Q: The target is a KilA-N domain-containing protein from Trichomonas vaginalis.

Target sequence: MLDEIHRQEREEMENKLEAKDKSIQKRIPRSVPKGKEKNYKYMIYTEELENEEDRDMVMLHLVRRNNKSFYDLAKIYKSDRNWFYRENLPISMTPNEDVKQIVQDTLPQTHYDIKGCTILTFKEDLPLLKEKITEYFDNFKQAE

Starting nanobody binder, numbered sequentially like the target: EVQLVESGGGLVQAGGSLRLSCVASGITVRFSNLAWYRQPPGNERDWVATIVGNLPAYADSVKGRFTVSRDNAKNTLYLQMNSLEPEDTATYYCWDDNNEIWGQGTLVTVSS

Folding the sequences together gives this model.
């Protein structure tokens, strides 16, 4: 008699745990396949410096967004400040760190200053940086 | 360790104003991309305002009423909220895009 009651209580608890687990699984969006999400966008935009003595330099801003958070970039994206853009990037990609490494591998240390999500560099270096960054993103897509 | 700590929320009457603060540590606000989001009761988080470099951007629902700014000396992001409406009632979150870190949130309640 007591053994049957304890068995029933254990079975009821297991059923509650299973029902709770099924409820959690129903909350997972079906439109988001795990490990294959390619809804990230990446942009590098330019900022002109205010001081006259810095007019040969430019600040690059490194910006990564998913589709839901890209709305805030729309004005920059449509402007001539949009220097580099890619979309459909997987969540596993680390473009900010990879772009910083490309700058360090490409330019002498006297040609850049990297702080947070910014790269201060010379305007004359932009064509070479764009070439190397473009090559990186194009090769990344081919390797997948 | 990156941390974002929001404060300044509370109860306010419609038409009133509040200023929210987001104090950052482990990152430098001047060189970061930061945003404000809000989560109304029973709803998903919605984008409110962003500051990237020197450029602020706003959701249409708050444009002209809210102002995002920062104080680099205090390493703090601000959201000035004016002309508050009951529909602005939400938990407000600070967000850093590079580290994908959220703050704990601060509750704003706008009563009619």
């Amino acid at each position: 008699m007591l053994d049957e009651i304890h068995r029933q209580e254990r079975e009821e608890m297991e059923n509650k745990l299973e029902a709770k687990d099924k409820s959690i699984q129903k909350r997972i969006p079906r439109s988001v396949p795990k490990g294959k999400e390619k809804n990230y966008k990446y942009m590098i935009y330019t900022e002109e410096l205010e001081n006259e003595e810095d007019r040969d330099m430019v600040m690059l801003h490194l910006v990564r967004r998913n589709n839901k958070s890209f709305y805030d970039l729309a004005k920059i994206y449509k402007s001539d400040r949009n220097w580099f853009y890619r979309e459909n990037l997987p969540i596993s990609m680390t473009p900010n760190e990879d772009v910083k490494q490309i700058v360090q591998d490409t330019l002498p240390q006297t040609h850049y200053d990297i702080k947070g999500c910014t790269i201060l560099t010379f305007k004359e270096d932009l064509p070479l940086l764009k070439e190397k960054i473009t090559e990186y993103f194009d090769n990344f897509k081919q390797a997948e | 360790e990156v941390q974002l700590v929001e404060s300044g929320g509370g109860l306010v009457q419609a038409g009133g104003s509040l200023r929210l603060s987001c104090v950052a540590s482990g990152i430098t606000v001047r060189f970061s991309n930061l945003a404000w989001y809000r989560q109304p009761p029973g709803n998903e988080r919605d984008w409110v305002a962003t500051i990237v470099g020197n450029l602020p951007a706003y959701a249409d629902s708050v444009k002209g009423r809210f102002t995002v700014s920062r104080d680099n000396a205090k390493n703090t992001l601000y959201l000035q909220m004016n002309s508050l409406e009951p529909e602005d009632t939400a938990t407000y979150y600070c967000w850093d895009d590079n580290n994908e870190i959220w703050g704990q949130g601060t509750l704003v309640t706008v009563s009619s």

A: Every structure here, and every judgment that binding rises, falls or holds, is computed rather than measured.

Q: Are Val52→His and Asn98→Pro together likely to make the binder stickier?

A: No, likely far less sticky. In the starting design, Val52 in CDR2 sits against target Tyr45 and Leu73, while Asn98 in CDR3 hydrogen-bonds to target Asn96. The variant cannot be placed reliably on the target, and neither substitution can be blamed alone. The starting design remains the current lead.

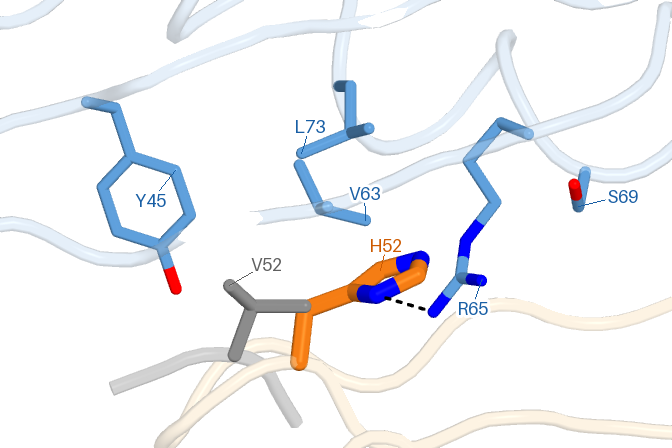
Val52→His near target Tyr45 and Leu73, with the old side chain gray, the new one orange and target residues blue. Each close-up shows one of several predicted models, with close polar atoms joined by dashes; some don't hold up in repeat predictions, and the text doesn't count them.

Q: Should I expect Leu55→Trp to leave binding intact, or change it?

A: Expect it to stay intact. Leu55 in CDR2 touches target Ile76, and the larger tryptophan also reaches target Ser79 and Arg81. The binder shifts, gaining some contacts and losing others, which may offset the extra reach. Leucine stays.

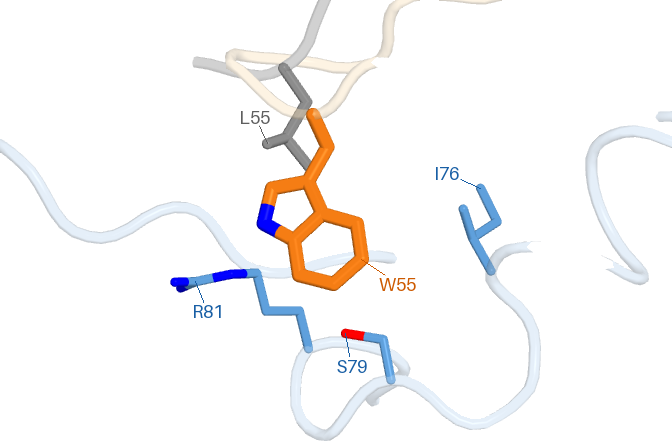
Leu55→Trp beside target Ile76, Ser79 and Arg81.

Q: Is the variant with Asn33→Leu and Trp95→Asp affinity-enhancing, affinity-reducing or neutral?

A: It is predicted to be strongly affinity-reducing. Asn33 in CDR1 hydrogen-bonds to the backbone of target Leu62, and Trp95 in CDR3 lies against target Arg65. Leucine's side chain cannot make that bond, and aspartate lacks a broad aromatic face. Either loss could matter, but no dependable complex emerges to show which. Both are discarded.

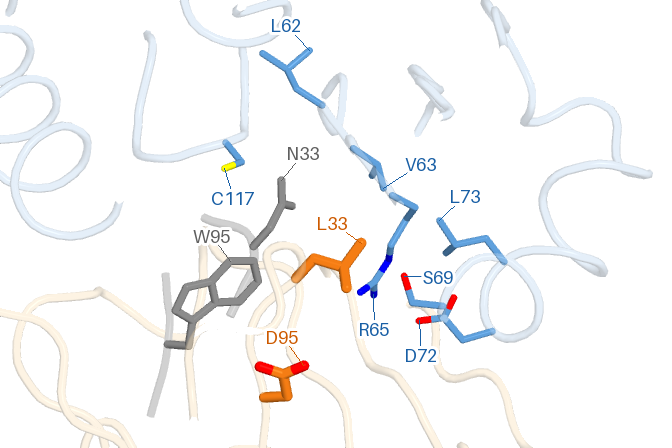
Asn33→Leu and Trp95→Asp with target Leu62, Val63 and Arg65.

Q: Would Phe31→Ser with Trp95→Leu disrupt binding?

A: Yes, predicted binding weakens. Phe31 in CDR1 rests on target Lys115 and Thr118, and its backbone hydrogen-bonds to that of target Cys117. Serine keeps all of this except the Thr118 contact. Leu95 loses touch with target Arg65, and as the binder shifts, its Thr50 leaves target Asp72. The smaller side chains may fill the interface less well, and the pair is dropped.

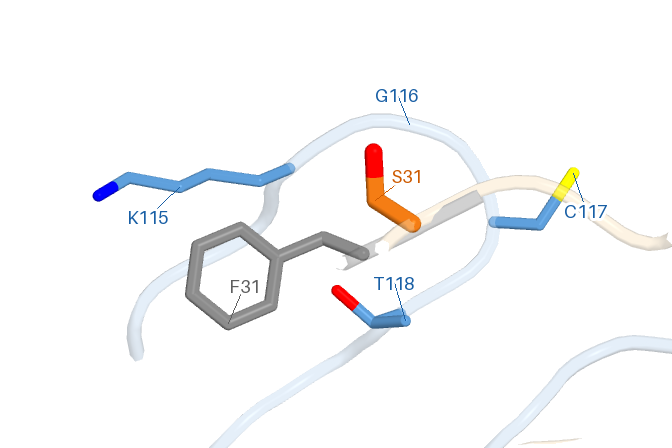
Phe31→Ser beside target Lys115, Cys117 and Thr118.

Q: Does Phe31→Ser with Asn98→Asp impair binding?

A: Yes, modelled binding is impaired. Ser31 keeps phenylalanine's partners, and Asp98 still meets target Asn96 and Cys117, so local contacts do not explain the result. The binder does move, parting its Trp95 from target Arg65 and bringing its Lys63 near target Lys75, where like charges may repel. The current lead stands.

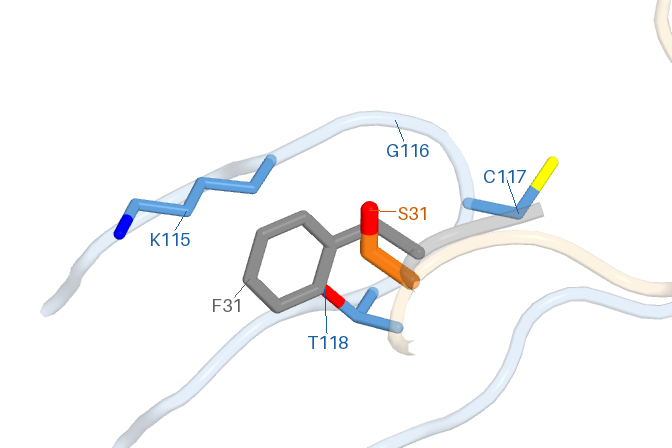
Phe31→Ser with the target stretch from Lys115 to Thr118.

Q: Is Thr50→Tyr likely to make the binder stickier?

A: No, binding is likely unchanged. Thr50 in CDR2 hydrogen-bonds to target Asp72. Tyrosine gives that up to lie against target Arg65 and Leu73, and in the shifted complex binder Tyr37 gains a hydrogen bond to that arginine. This looks like an even trade, and threonine stays.

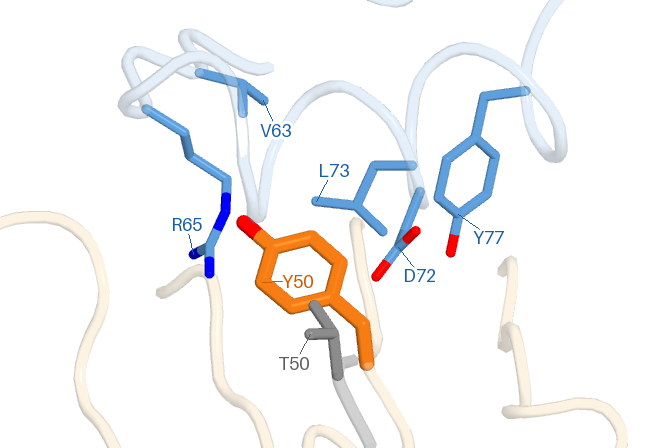
Thr50→Tyr among target Arg65, Asp72 and Leu73.

Q: Should I expect Leu55→Asp to preserve binding, or change it?

A: Expect a change for the better. Where leucine simply touches target Ile76, aspartate forms a salt bridge with target Arg81, a hydrogen bond to target Tyr45 and a backbone hydrogen bond with target Tyr77. A carboxylate appears to suit this patch, which offers a positive charge and a hydroxyl close together. The binder shifts and its Thr50 loses the hydrogen bond to target Asp72, but the gains seem to outweigh that. This variant becomes the current lead.

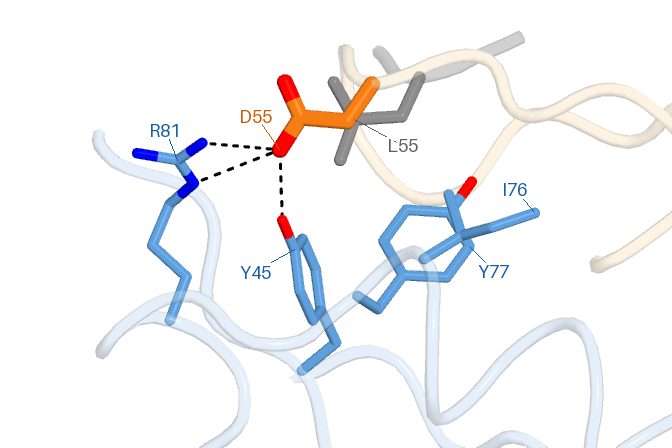
Leu55→Asp with target Tyr45, Ile76, Tyr77 and Arg81.

Q: How would you classify Arg30→Ile: affinity-enhancing, affinity-reducing or neutral?

A: Sharply affinity-reducing, by prediction. In the current lead, Arg30 in CDR1 forms a salt bridge with target Glu47. Isoleucine is short and uncharged, and the variant finds no convincing bound arrangement. That suggests the charge pair helps anchor the binder, and arginine is retained.

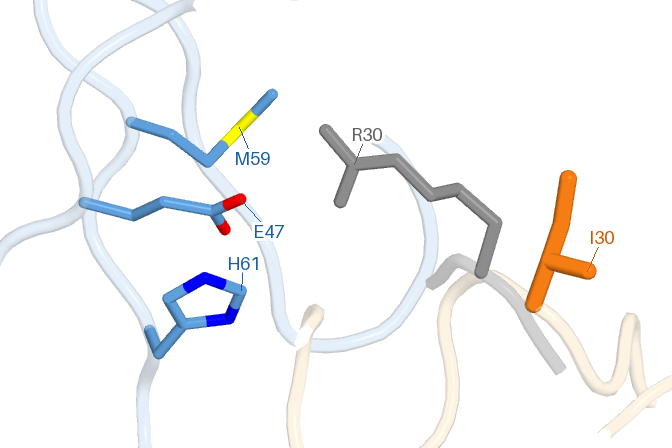
Arg30→Ile near target Glu47, Met59 and His61.

Q: Would Arg30→Tyr with Ile101→Phe disrupt binding?

A: Yes, predicted binding is badly disrupted. Tyr30 replaces the salt bridge to target Glu47 with a hydrogen bond, and the binder moves. Position 101 in CDR3 has no lasting target contact with either side chain. The lost charge is a plausible cause, though an indirect effect of Phe101 cannot be excluded. Neither is kept.

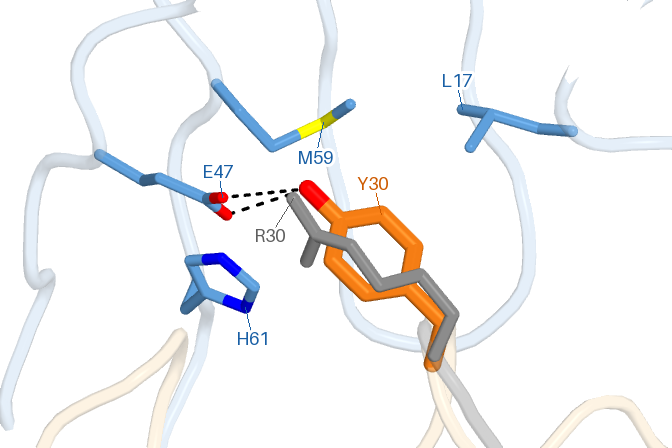
Arg30→Tyr near target Glu47, Met59 and His61, with the old binder laid onto the new pose.

Q: With Asp55 now in place, does Phe31→Ser with Asn98→Asp impair binding?

A: Yes, computed binding is severely impaired. Ser31 still meets target Lys115, Cys117 and Thr118, and Asp98 keeps asparagine's partners. The binder shifts, with its Ala57 leaving target Ile76 and touching target Asp72, but the contacts do not account for so large a drop. The pair is rejected again.

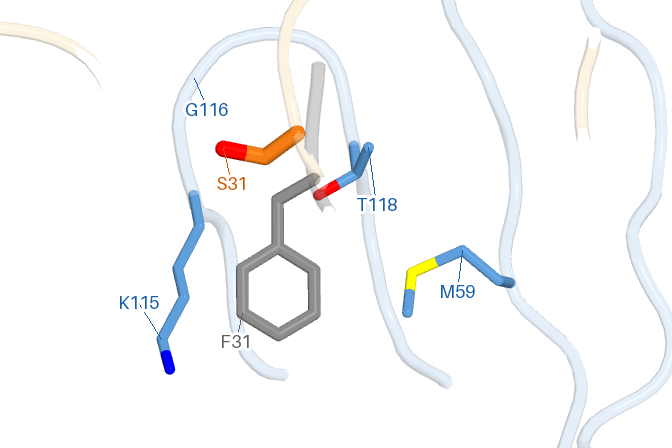
Phe31→Ser with target Met59, Lys115 and Thr118.

Q: Are Phe31→Asn and Trp95→Tyr likely to make the binder stickier?

A: No, likely about as sticky as before. Asn31 preserves phenylalanine's contacts and adds a hydrogen bond to target Thr118, while a little packing is lost elsewhere. Position 95 has no persistent target contact in either the current lead or this variant. An aromatic ring at binder position 31 thus seems dispensable in this pairing, but the current lead stays.

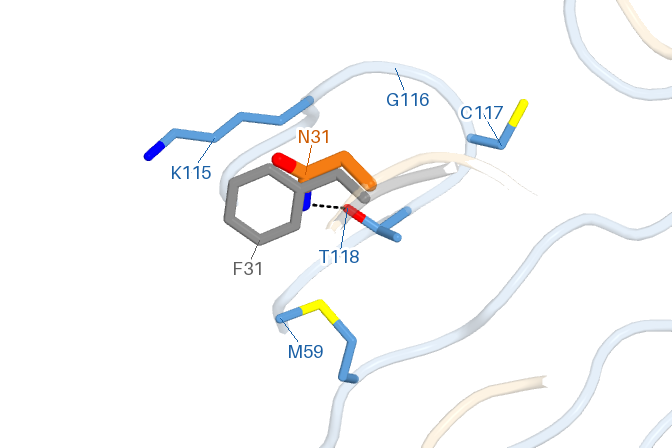
Phe31→Asn beside target Lys115, Cys117 and Thr118.

Q: Should I expect Val52→Leu to leave binding intact, or change it?

A: Expect it to remain intact. Val52 now nestles among target Tyr45, His61, Val63 and Tyr77, with a backbone hydrogen bond to the last. Leucine keeps only the Tyr45 and Val63 contacts. Another aliphatic side chain against target Tyr45 may be enough here, although it is not adopted.

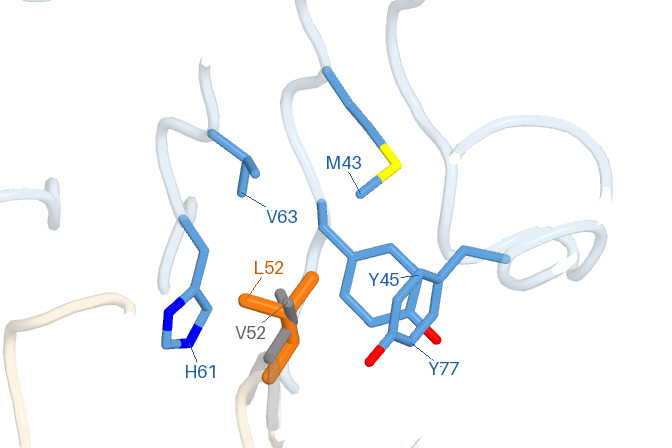
Val52→Leu among target Tyr45, His61, Val63 and Tyr77.

Q: Classify the variant with Val52→Ile and Ala57→Val as affinity-enhancing, affinity-reducing or neutral.

A: It is predicted to be affinity-enhancing. Ile52 keeps valine's contacts with target Tyr45 and His61. Nearby in CDR2, Ala57 touches target Ile76 and Tyr77, whereas Val57 lies against target Lys75 and Ile76. Binder Thr50 regains its hydrogen bond to target Asp72, and binder Trp95 settles against target Arg65 and Ser69. Slightly larger branched side chains may seat the whole face better, though the credit belongs to the pair. Both join Asp55 in the current lead.

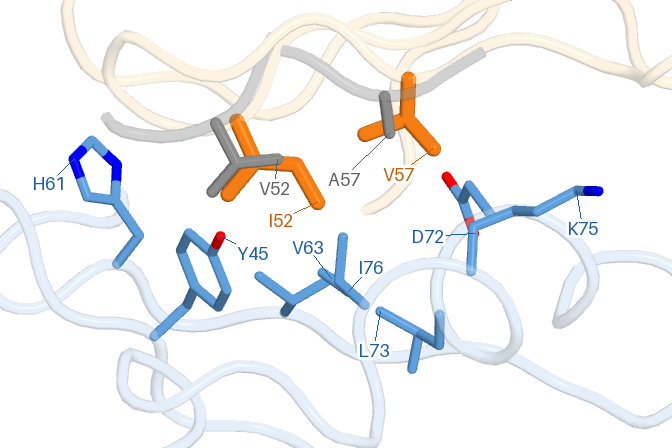
Val52→Ile and Ala57→Val with target Tyr45, His61, Lys75 and Ile76.

Q: Would Arg30→Gln disrupt binding?

A: Yes, modelled binding is greatly weakened. Glutamine is polar but neutral, and the salt bridge to target Glu47 disappears with no stable contact in its place. The binder shifts, and its Asp55 loses the hydrogen bond to target Tyr45. Alongside the isoleucine and tyrosine variants, this suggests that position 30 needs arginine's charge and reach. Arg30 stays.

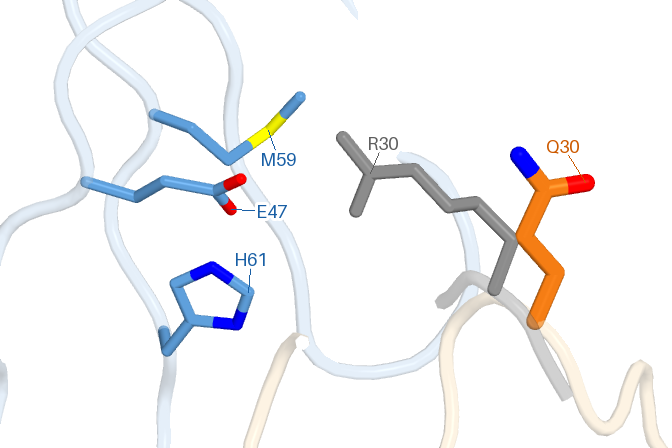
Arg30→Gln near target Glu47, Met59 and His61.

Q: Does Tyr58→His impair binding?

A: No, predicted binding is left intact. Either ring at this CDR2 position only grazes target Lys75, and some packing contacts are exchanged elsewhere. The position seems peripheral to the interface, and the current lead keeps tyrosine.

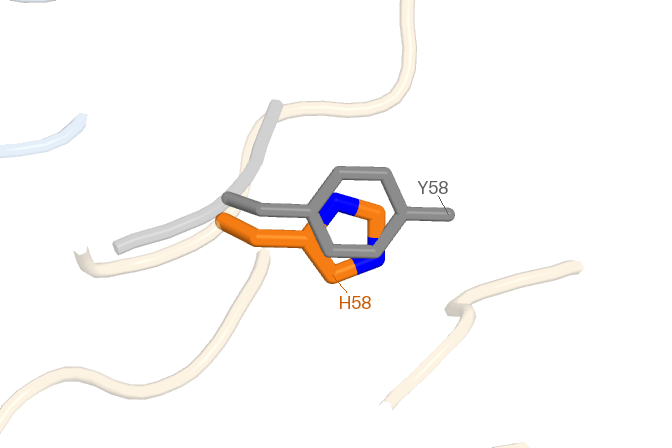
Tyr58→His, with no target residue close enough to be drawn.

Q: Is Asn98→Met likely to make the binder stickier?

A: No, binding is likely unchanged. Methionine gives up the hydrogen bond to target Asn96 but still leans on target Cys117. That bond therefore appears dispensable, at least when a flexible nonpolar side chain takes over. The substitution is not carried forward.

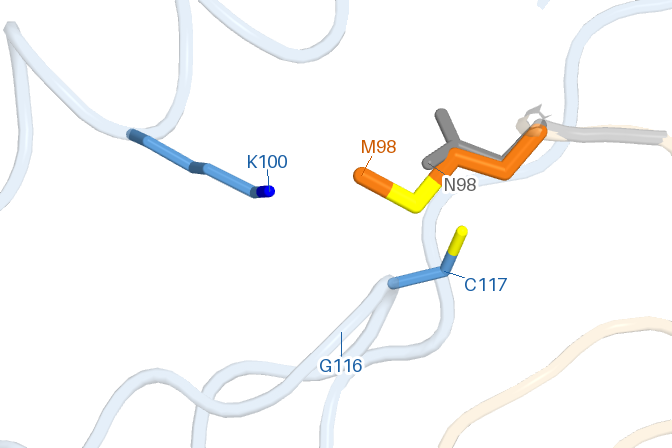
Asn98→Met near target Lys100, Gly116 and Cys117, with the old binder laid onto the new pose.

Q: Should I expect Asn33→Leu with Glu100→Gln to leave binding intact, or change it?

A: Expect a change for the worse. Leu33 trades the hydrogen bond to the backbone of target Leu62 for nonpolar contact with target Val63. In CDR3, Gln100 loses glutamate's salt bridge to target Arg64. The new packing apparently fails to repay these polar losses, though their separate costs are unknown. The current lead is unchanged.

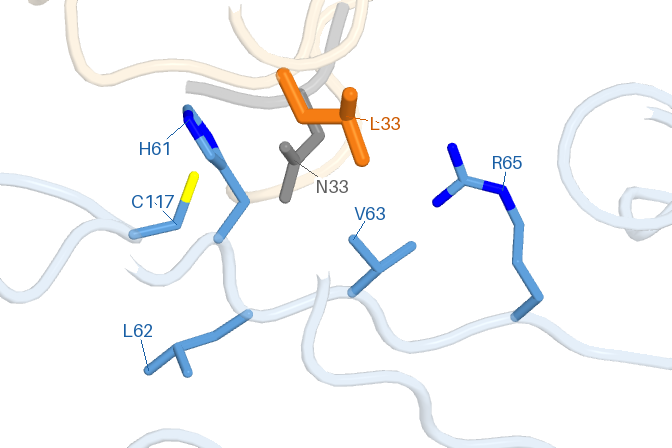
Asn33→Leu beside target His61, Leu62 and Val63.

Q: Is Gly53→His affinity-enhancing, affinity-reducing or neutral?

A: Strongly affinity-reducing, as computed. Gly53 in CDR2 only brushes target Glu47 and His61, yet the histidine variant yields no trustworthy complex. There may be no room for a ring, or the loop may need a backbone shape that favors glycine. Glycine stays.

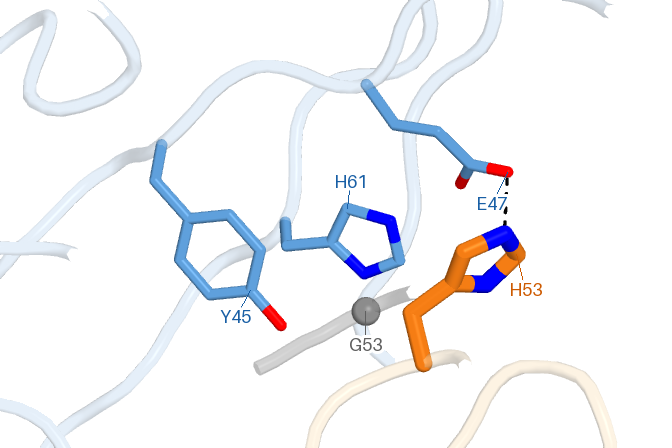
Gly53→His near target Tyr45, Glu47 and His61.

Q: Which design comes out best overall?

A: The one carrying Val52→Ile, Leu55→Asp and Ala57→Val, all in CDR2. It is predicted to bind far better than the starting design, and its interface is modelled with confidence.

Final sequence: EVQLVESGGGLVQAGGSLRLSCVASGITVRFSNLAWYRQPPGNERDWVATIIGNDPVYADSVKGRFTVSRDNAKNTLYLQMNSLEPEDTATYYCWDDNNEIWGQGTLVTVSS

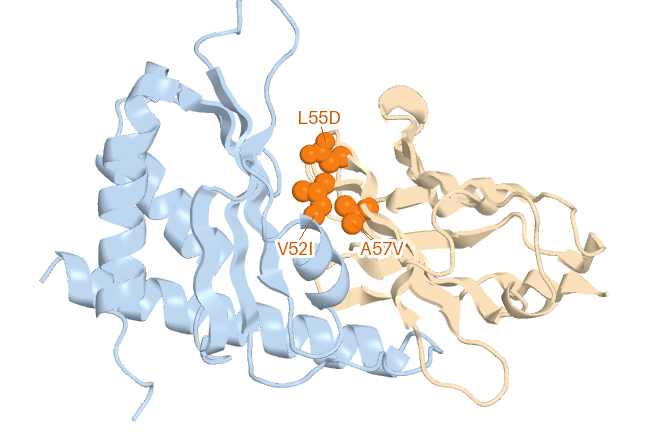
The whole final complex, with the target pale blue, the binder pale orange and the side chains that differ from the start as orange spheres.

Q: What does this target want from a binder?

A: The predictions favor matched charges around a snug nonpolar patch. The best-supported pairs are binder Arg30 with target Glu47, and binder Asp55 with target Arg81, reinforced by a hydrogen bond to target Tyr45. Binder Asp60, Asp97 and Glu100 also pair with target Lys75, Arg65 and Arg64 respectively, though no variant isolates their worth.

For packing, they favor binder Ile52 and Val57 together, the first against target Tyr45 and His61, the second against target Lys75 and Ile76. Binder Trp47 and Trp95 add aromatic surface, while Asn33 and the backbone of Phe31 hydrogen-bond to the target's main chain. Binder positions 50, 58 and 98 tolerate tyrosine, histidine and methionine respectively, without predicted gain.

The predictions argue against removing the binder's charge at position 30 or replacing its Gly53 with something as bulky as histidine. They also disfavor His52 with Pro98, and every combination tried containing Ser31 or Leu33, although those warnings rest on paired substitutions.